# Editing a nanobody against a LytTR family protein

The target is a LytTR family DNA-binding domain-containing protein from Bacilli.

Target sequence: MQDEIINNLKYCYDSIIKQKKYAKSLFKFSVNSTTYFIDINDILFIESSHIPHLLTLATVDSKYNFYGKISDIDKDYENLYKISRSCLVNPQNIKKIEFNKREIYLKENFVKKFSLSKSKFLKAYQP

Starting nanobody, numbered sequentially rather than by an antibody scheme: QVQLQESGGGLVQAGGSLRLSCAASGNTSSTPLMGWYRQAPGKEREFVAAITRGGNTNYADSVKGRFTISRDNAKNTVYLQMNSLKPEDTAVYYCASKLGTYWGQGTQVTVSS

The two are predicted to dock like this:
């Protein structure tokens, strides 16, 4: 009985904290007159497409296309890291880094190349 | 946005030591990976050291054993302890975050022979 009350109070507190973090963790983009909000924690990568200025955003279960610039997103969203001229990743979703091939392995078996200029900074993640 | 401010640079004799500081302000939730670069006159900016929030590090070969990067997460501050300084360490030292997306204004380190 008291354990259930304490657990319920902890759940309520955690829910309030999550709501505040969720508002700070949204990635915002627009398509025409519609604005979309995506949880950054779900974002695996954002990358350039074959169409100029059209970006692809991938989550664990969905992909979205919108117009934008990788460099602008890099500056505007501190939780999305520019690993090359054409790609941002959410470092939270990195599974491993293979430095010899300059590859970052993300959840859901995505692999993205990073620029050689990023290698030395990224090597701080080596155990 | 994150703002980075370096301090602690100066003039020192070869063999001496300096400690640089980099205070991060603004949205500091984005500083899981921070580091130092340096740029000597007429040369490209070069990597010096990087540190994760968890304390894992990487160093340029030219500074290994002489320089130590550390951080105080409560103060959102990264430090570079520079020992056994050589004239070739003379440069402007820049704090960086997000793989080089955010930079400080730099602090001059001059090592005299």

All structures and outcomes here come from computed predictions, not from measurements of affinity.

## S29R, P32L and G100E

What do S29R and P32L in CDR1 do together with G100E in CDR3?

Prediction: Binding is predicted to be stronger, and this design becomes the parent. Ser29 has no stable target contact, whereas Arg29 lies against the target's Glu78 and Asn79 and hydrogen-bonds to its Tyr81 through the backbone. Leu32 keeps proline's contact with target Tyr81 and also reaches Pro91. Gly100 only grazes target Phe121, while Glu100 forms a salt bridge with target Lys118. Any of these gains could contribute.

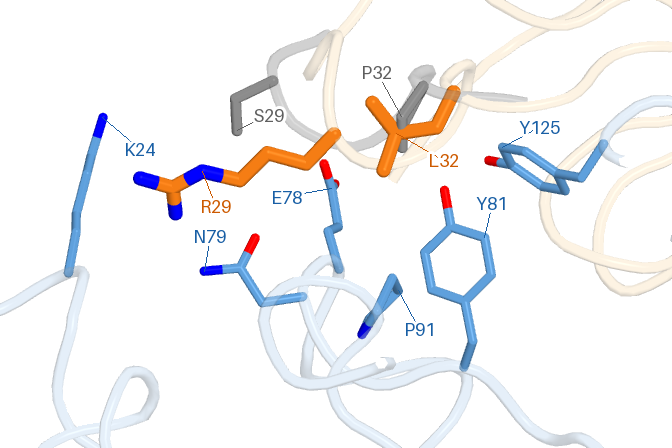
S29R and P32L near target Glu78, Asn79, Tyr81 and Pro91, with old side chains gray, new ones orange and target residues blue. Only one of the repeated predictions is pictured each time, with dashes for its possible hydrogen bonds; a bond that most other predictions lack is treated as absent in the text.

## L33I

How does L33I in CDR1 compare with the parent?

Prediction: Predicted affinity is about the same, and the parent stays. Leucine and isoleucine both rest against the target's Phe121 and Tyr125, so this aromatic surface seems to accept either hydrophobic shape.

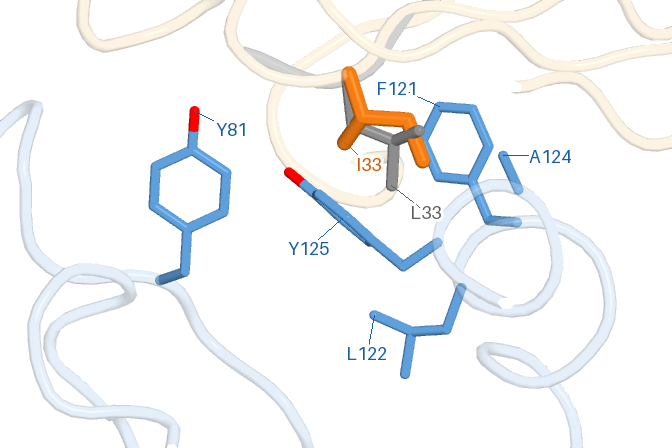
L33I near target Phe121 and Tyr125, with the old binder overlaid on the new pose.

## L32P

What happens when L32P restores the original proline?

Prediction: Predicted binding is weaker, so Leu32 is kept. Proline still meets the target's Tyr81 but misses Pro91. Binder Arg29 also loses target Asn79, and the binder's contacts around target Glu78 rearrange. Leucine's longer reach probably helps seat CDR1.

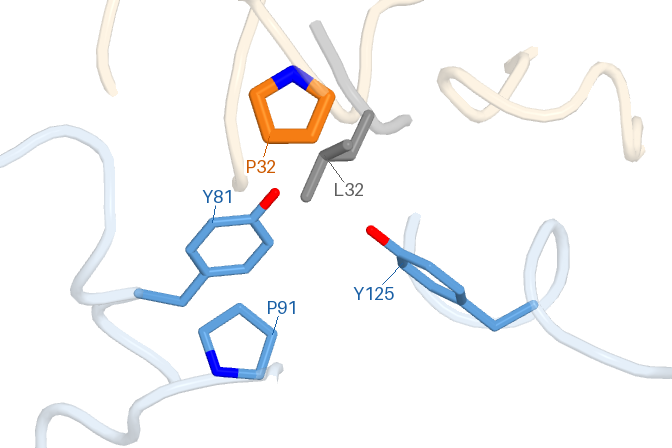
L32P near target Tyr81 and Pro91.

## S30V, L33P and N58S

What follows from S30V and L33P in CDR1 with N58S in CDR2?

Prediction: The design has much lower predicted affinity and is set aside. Val30 cannot make serine's hydrogen bond to the target's Glu78. Pro33 keeps target Phe121 but trades Tyr125 for Tyr81. Ser58 retains target Ala124 while losing asparagine's contact with Lys123 and its hydrogen bond to the Lys120 backbone. The cost cannot be assigned to one edit.

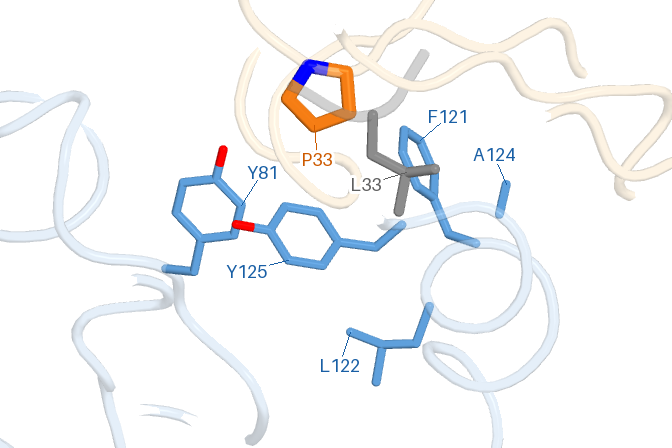
L33P near target Tyr81, Phe121 and Tyr125.

## L99D

How does the design respond to L99D in CDR3?

Prediction: Modelled binding is far weaker, and the parent stands. Leu99 nestles among the target's Tyr81, Lys118, Phe121 and Leu122, with a backbone hydrogen bond to Lys118. The aspartate design has no reliable modelled pose, so its contacts are unknown. Burying a charge in this largely hydrophobic pocket is probably costly.

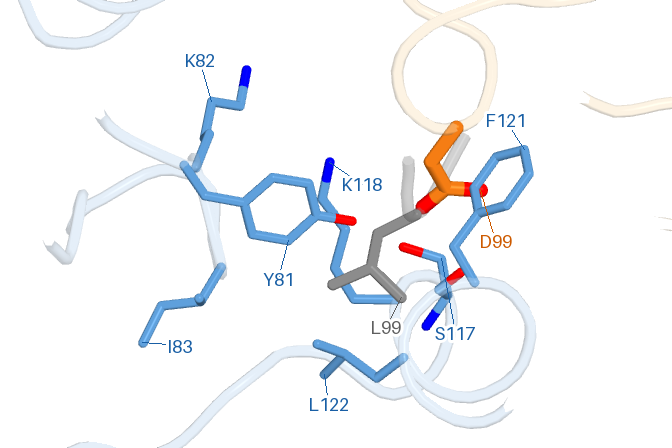
L99D near target Tyr81, Lys118, Phe121 and Leu122.

## R29S, L99A and T101S

What comes of R29S in CDR1 with L99A and T101S in CDR3?

Prediction: Predicted affinity is much lower, and none is kept. Ser29 retains the target's Asn79 and Tyr81 but loses Glu78. Ala99 still touches target Tyr81 and Phe121 but no longer lies against Leu122 or Lys118, although its backbone bond survives. Ser101 keeps the hydrogen bond to target Asp74 without threonine's packing. An underfilled pocket is one plausible cause, but all three side chains shrink together.

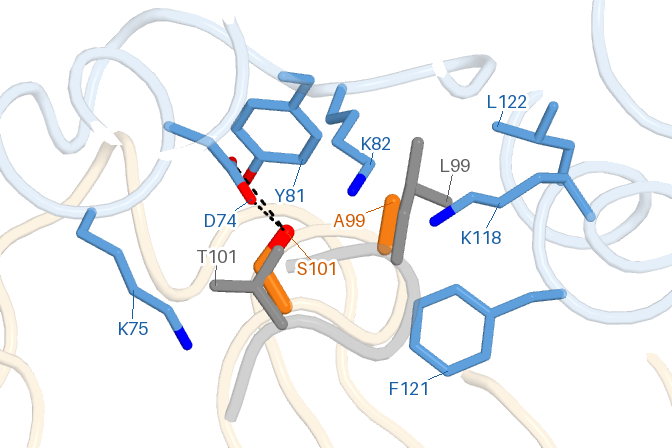
L99A and T101S near target Asp74, Tyr81, Phe121 and Leu122.

## N27T, A96V and T101H

How does N27T in CDR1 fare alongside A96V and T101H in CDR3?

Prediction: Computed binding is much weaker, leaving the parent in place. Thr27 touches the target's Glu78 as asparagine does. Val96 rests on target Phe121, which alanine only brushes, and His101 keeps threonine's hydrogen bond to target Asp74 while adding contact with Lys75. These contacts do not explain the drop.

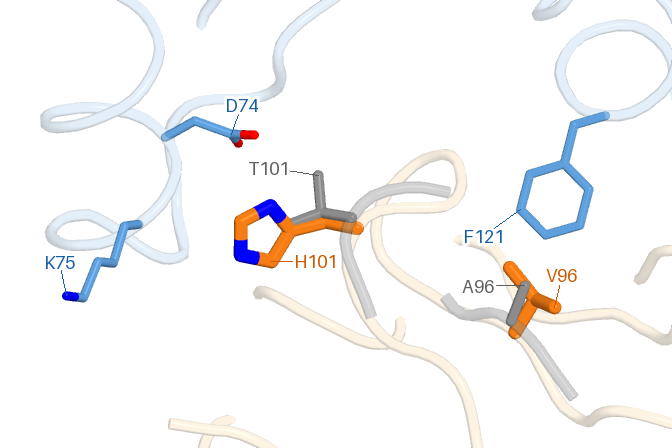
T101H and A96V near target Asp74, Lys75 and Phe121.

## L32V

What does L32V do in CDR1?

Prediction: Predicted affinity is far lower, so leucine stays. Val32 leaves the target's Tyr81 and Pro91 and touches its Cys12 instead, while binder Arg29 loses target Asn79. As with proline, a shorter hydrophobic side chain seems unable to span the site that leucine fills.

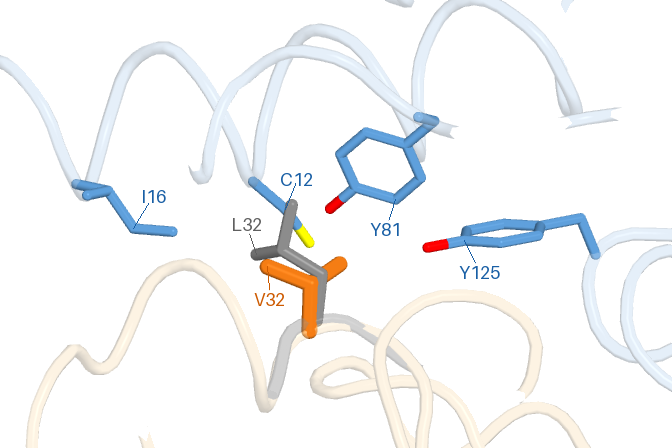
L32V near target Cys12 and Tyr81, with the old binder overlaid on the new pose.

## S97G, L99Y and Y102L

What is the effect of S97G, L99Y and Y102L, all in CDR3?

Prediction: Much weaker binding is predicted, and the parent is unchanged. In the parent, Ser97 and Tyr102 only skim the target's Phe121 and Lys75, respectively, while Leu99 fills the pocket. The new design cannot be placed with confidence. Tyrosine may crowd the pocket or glycine may loosen the loop, but neither edit is tested alone.

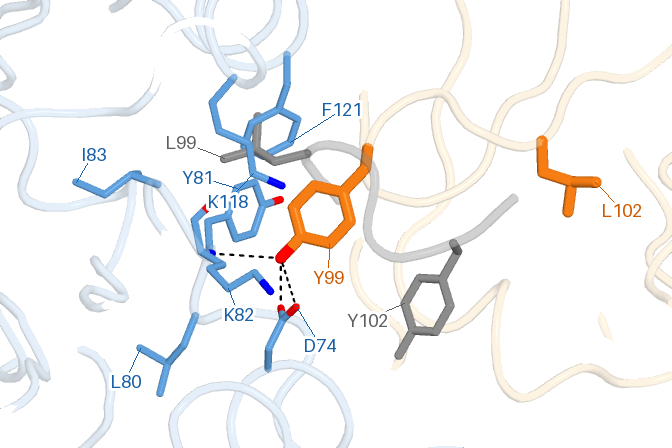
L99Y and Y102L near target Asp74, Tyr81, Lys118 and Phe121.

## T52S

How does T52S in CDR2 affect the design?

Prediction: Predicted affinity is higher, and this becomes the parent. Thr52 leans against the target's Ala124 and Tyr125, whereas Ser52 keeps Tyr125 and hydrogen-bonds to the Ala124 backbone. Binder Asn56 also gains a bond to that backbone, and binder Leu32 gains a backbone bond to target Tyr81. Removing threonine's methyl branch may let CDR2 settle into a better hydrogen-bonding position.

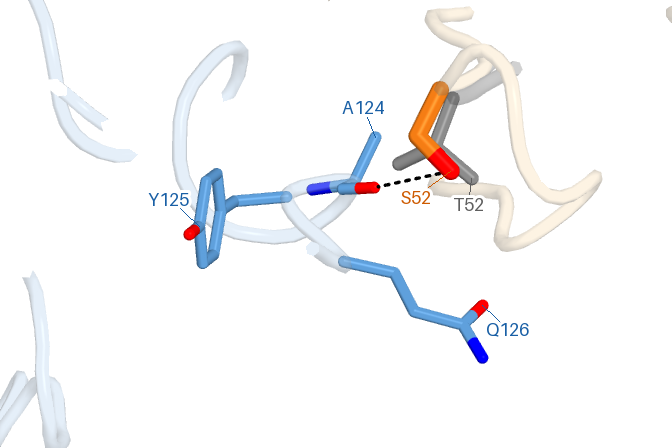
T52S near target Ala124, Tyr125 and Gln126.

## N58Y, K98N and E100H

What results from N58Y in CDR2 with K98N and E100H in CDR3?

Prediction: Predicted binding is far weaker, and the edits are dropped. The parent's Asn58 bonds to the target's Lys120 backbone, and its Glu100 pairs with target Lys118. Its Lys98 forms a salt bridge with target Asp74 and hydrogen-bonds to the backbones of Asp74, Tyr77 and Leu80. No trustworthy pose emerges for the new design. Removing these charges plausibly hurts, though the edits' effects cannot be separated.

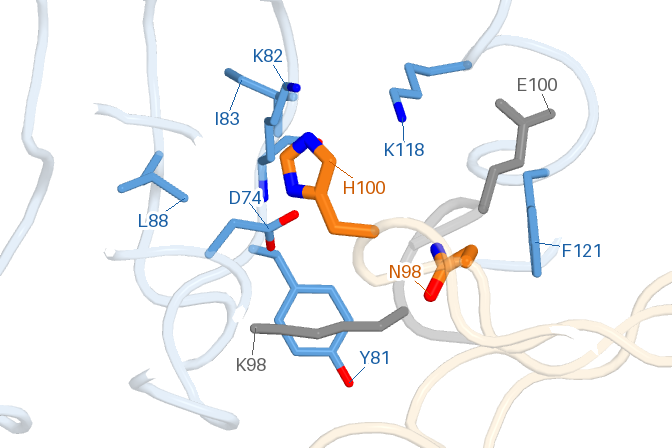
K98N and E100H near target Asp74, Tyr81 and Lys118, with the variant overlaid on the parent's pose.

## N58I

What does N58I do on its own?

Prediction: Computed affinity is much lower, so Asn58 remains. Isoleucine keeps contact with the target's Lys123 and Ala124 but cannot make the side-chain hydrogen bond to its Lys120 backbone. Binder Asn56 and Tyr102 also lose bonds, to target Tyr125 and Glu78 respectively. This suggests that asparagine's amide helps position the binder.

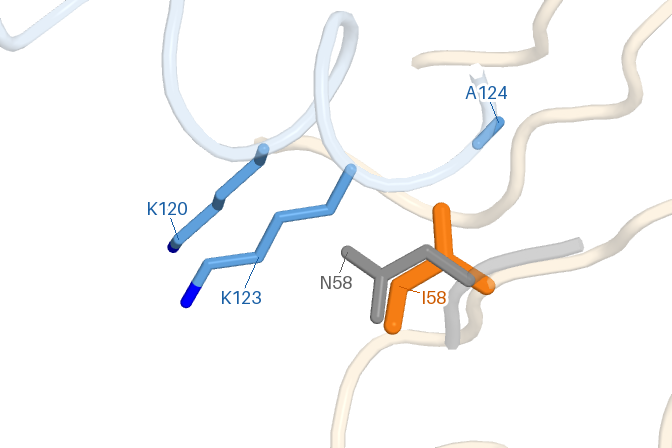
N58I near target Lys120, Lys123 and Ala124.

## S30L

How does S30L in CDR1 compare with the parent?

Prediction: Predicted binding is essentially unchanged, and the parent is kept. Ser30 hydrogen-bonds to the target's Glu78 and Tyr81, while Leu30 makes no lasting contact. Other binder contacts with target Glu78 disappear too, but binder Leu33, Leu99 and Thr101 pick up target Tyr81, Ile83 and Lys75, respectively. Those gains may offset the losses.

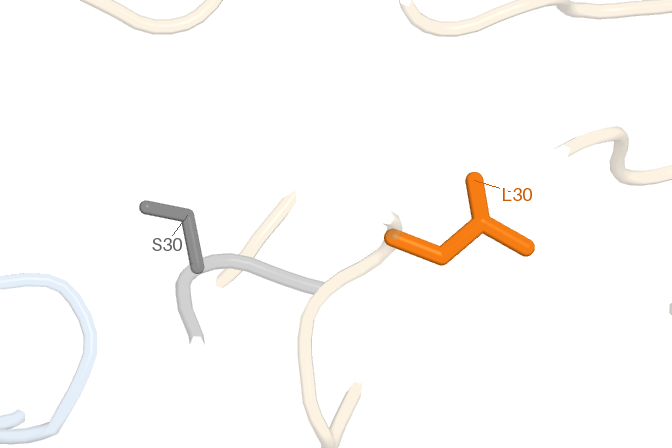
S30L with the old binder overlaid on the new pose and no target residue near enough to draw.

## L32Q, L33E and L99W

What happens with L32Q and L33E in CDR1 and L99W in CDR3?

Prediction: The design shows far lower predicted affinity and is discarded. Gln32 loses the target's Pro91 and scarcely meets its Tyr81. Glu33 keeps target Phe121 but loses Ala124 and Tyr125. Trp99 retains leucine's partners, though its bulk could still matter. Polar groups on these hydrophobic surfaces are a likely, but unisolated, cause.

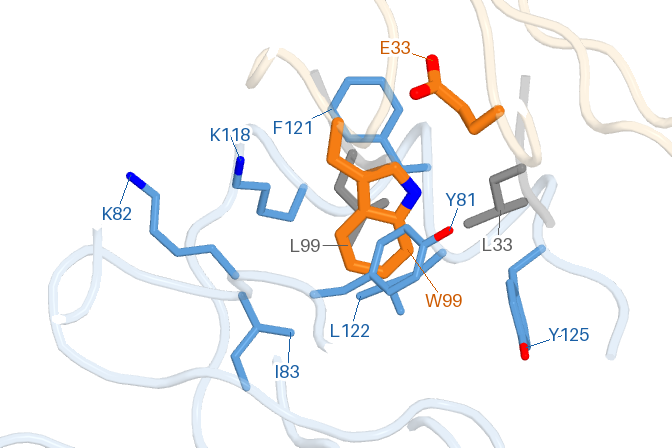
L99W and L33E near target Tyr81, Phe121, Leu122 and Tyr125.

## S52N

What does S52N change in CDR2?

Prediction: Modelled affinity holds about level, and Ser52 stays. Asn52 preserves the hydrogen bond to the target's Ala124 backbone but loses Tyr125, and binder Asn56 loses its backbone bond to target Gln126. The bond to Ala124, shared by serine and asparagine but absent with threonine, may be what counts here.

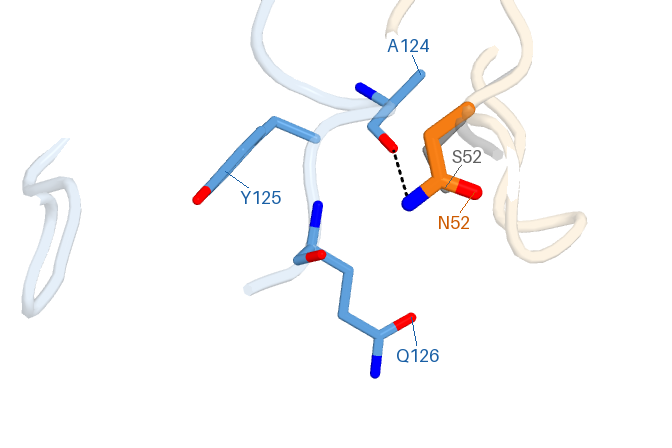
S52N near target Ala124, Tyr125 and Gln126.

## L99D with Ser52

How does L99D fare now that the parent carries Ser52?

Prediction: Predicted binding is again much weaker, and leucine is retained. Leu99 sits against the target's Tyr81, Phe121 and Leu122, while the aspartate design's placement is too uncertain to interpret. The CDR2 edit does not appear to make a charge acceptable here.

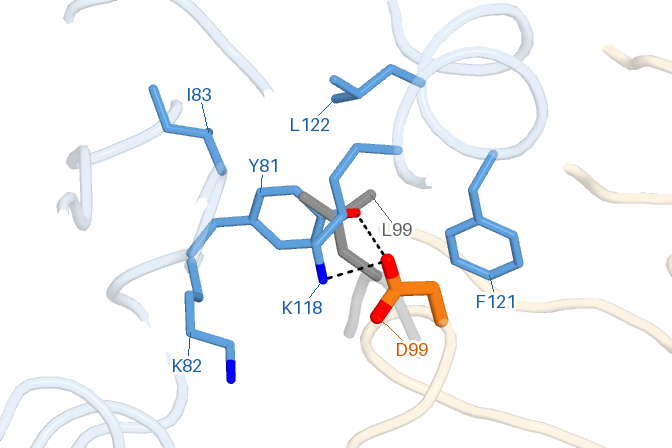
L99D near target Tyr81, Phe121 and Leu122.

## L33I, N56S and T101S

What do L33I in CDR1, N56S in CDR2 and T101S in CDR3 do together?

Prediction: Predicted affinity is lower, and the parent stays. Ile33 keeps the target's Phe121 and Tyr125 but loses Ala124. Ser56 retains target Gln126 but lacks asparagine's hydrogen bonds to the backbones of Lys123, Ala124 and Tyr125. Ser101 still bonds to target Asp74, with less packing. L33I alone makes little difference in the earlier parent, which points tentatively to the serines.

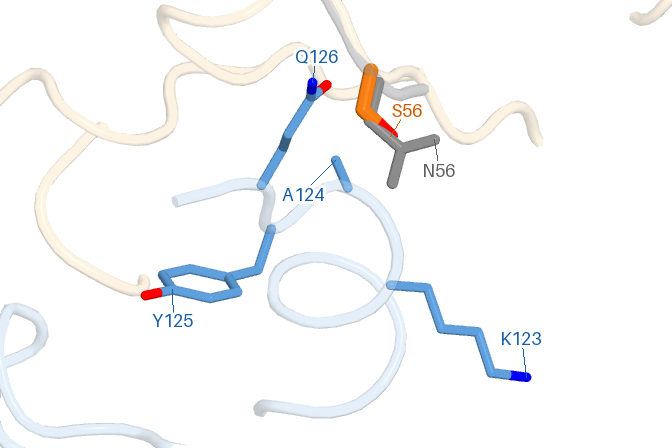
N56S near target Lys123, Ala124, Tyr125 and Gln126.

## S29R, P32L, T52S and G100E

The best design overall carries these four edits. Its modelled interface is confident, and its predicted binding is far stronger than that of the starting nanobody.

Final sequence: QVQLQESGGGLVQAGGSLRLSCAASGNTRSTLLMGWYRQAPGKEREFVAAISRGGNTNYADSVKGRFTISRDNAKNTVYLQMNSLKPEDTAVYYCASKLETYWGQGTQVTVSS

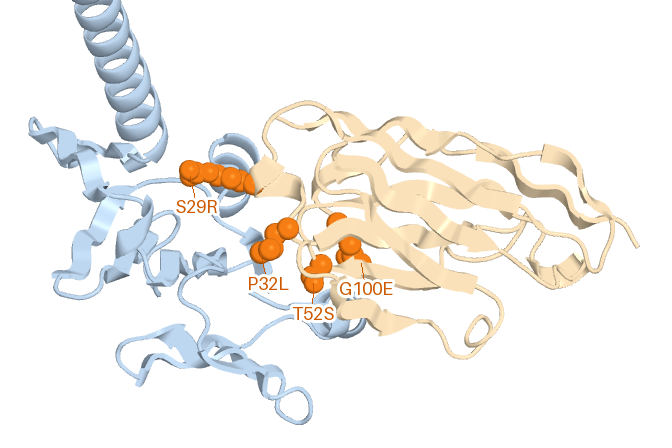
The final complex, with the target pale blue, the binder pale orange and side chains that differ from the start as orange spheres.

## What the target wants from a binder

The predictions favor hydrophobic side chains of the right size around the target's Tyr81 and Phe121. Binder Leu99 fills the pocket they form with Leu122, binder Leu32 spans target Tyr81 and Pro91, and leucine or isoleucine at binder position 33 covers target Phe121 and Tyr125.

Along the backbone of the target's C-terminal end, they favor hydrogen-bonding side chains in the binder: serine or asparagine at 52, asparagine at 58 and probably asparagine at 56. Binder Lys98 and Glu100 complement target Asp74 and Lys118, and binder Arg29 lies against target Glu78, although none of these is tested alone. Binder position 30 appears more forgiving.

The predictions argue against aspartate at binder position 99, proline or valine at 32, and isoleucine at 58. Every design that replaces Leu99 has much weaker predicted binding, making it a residue to preserve.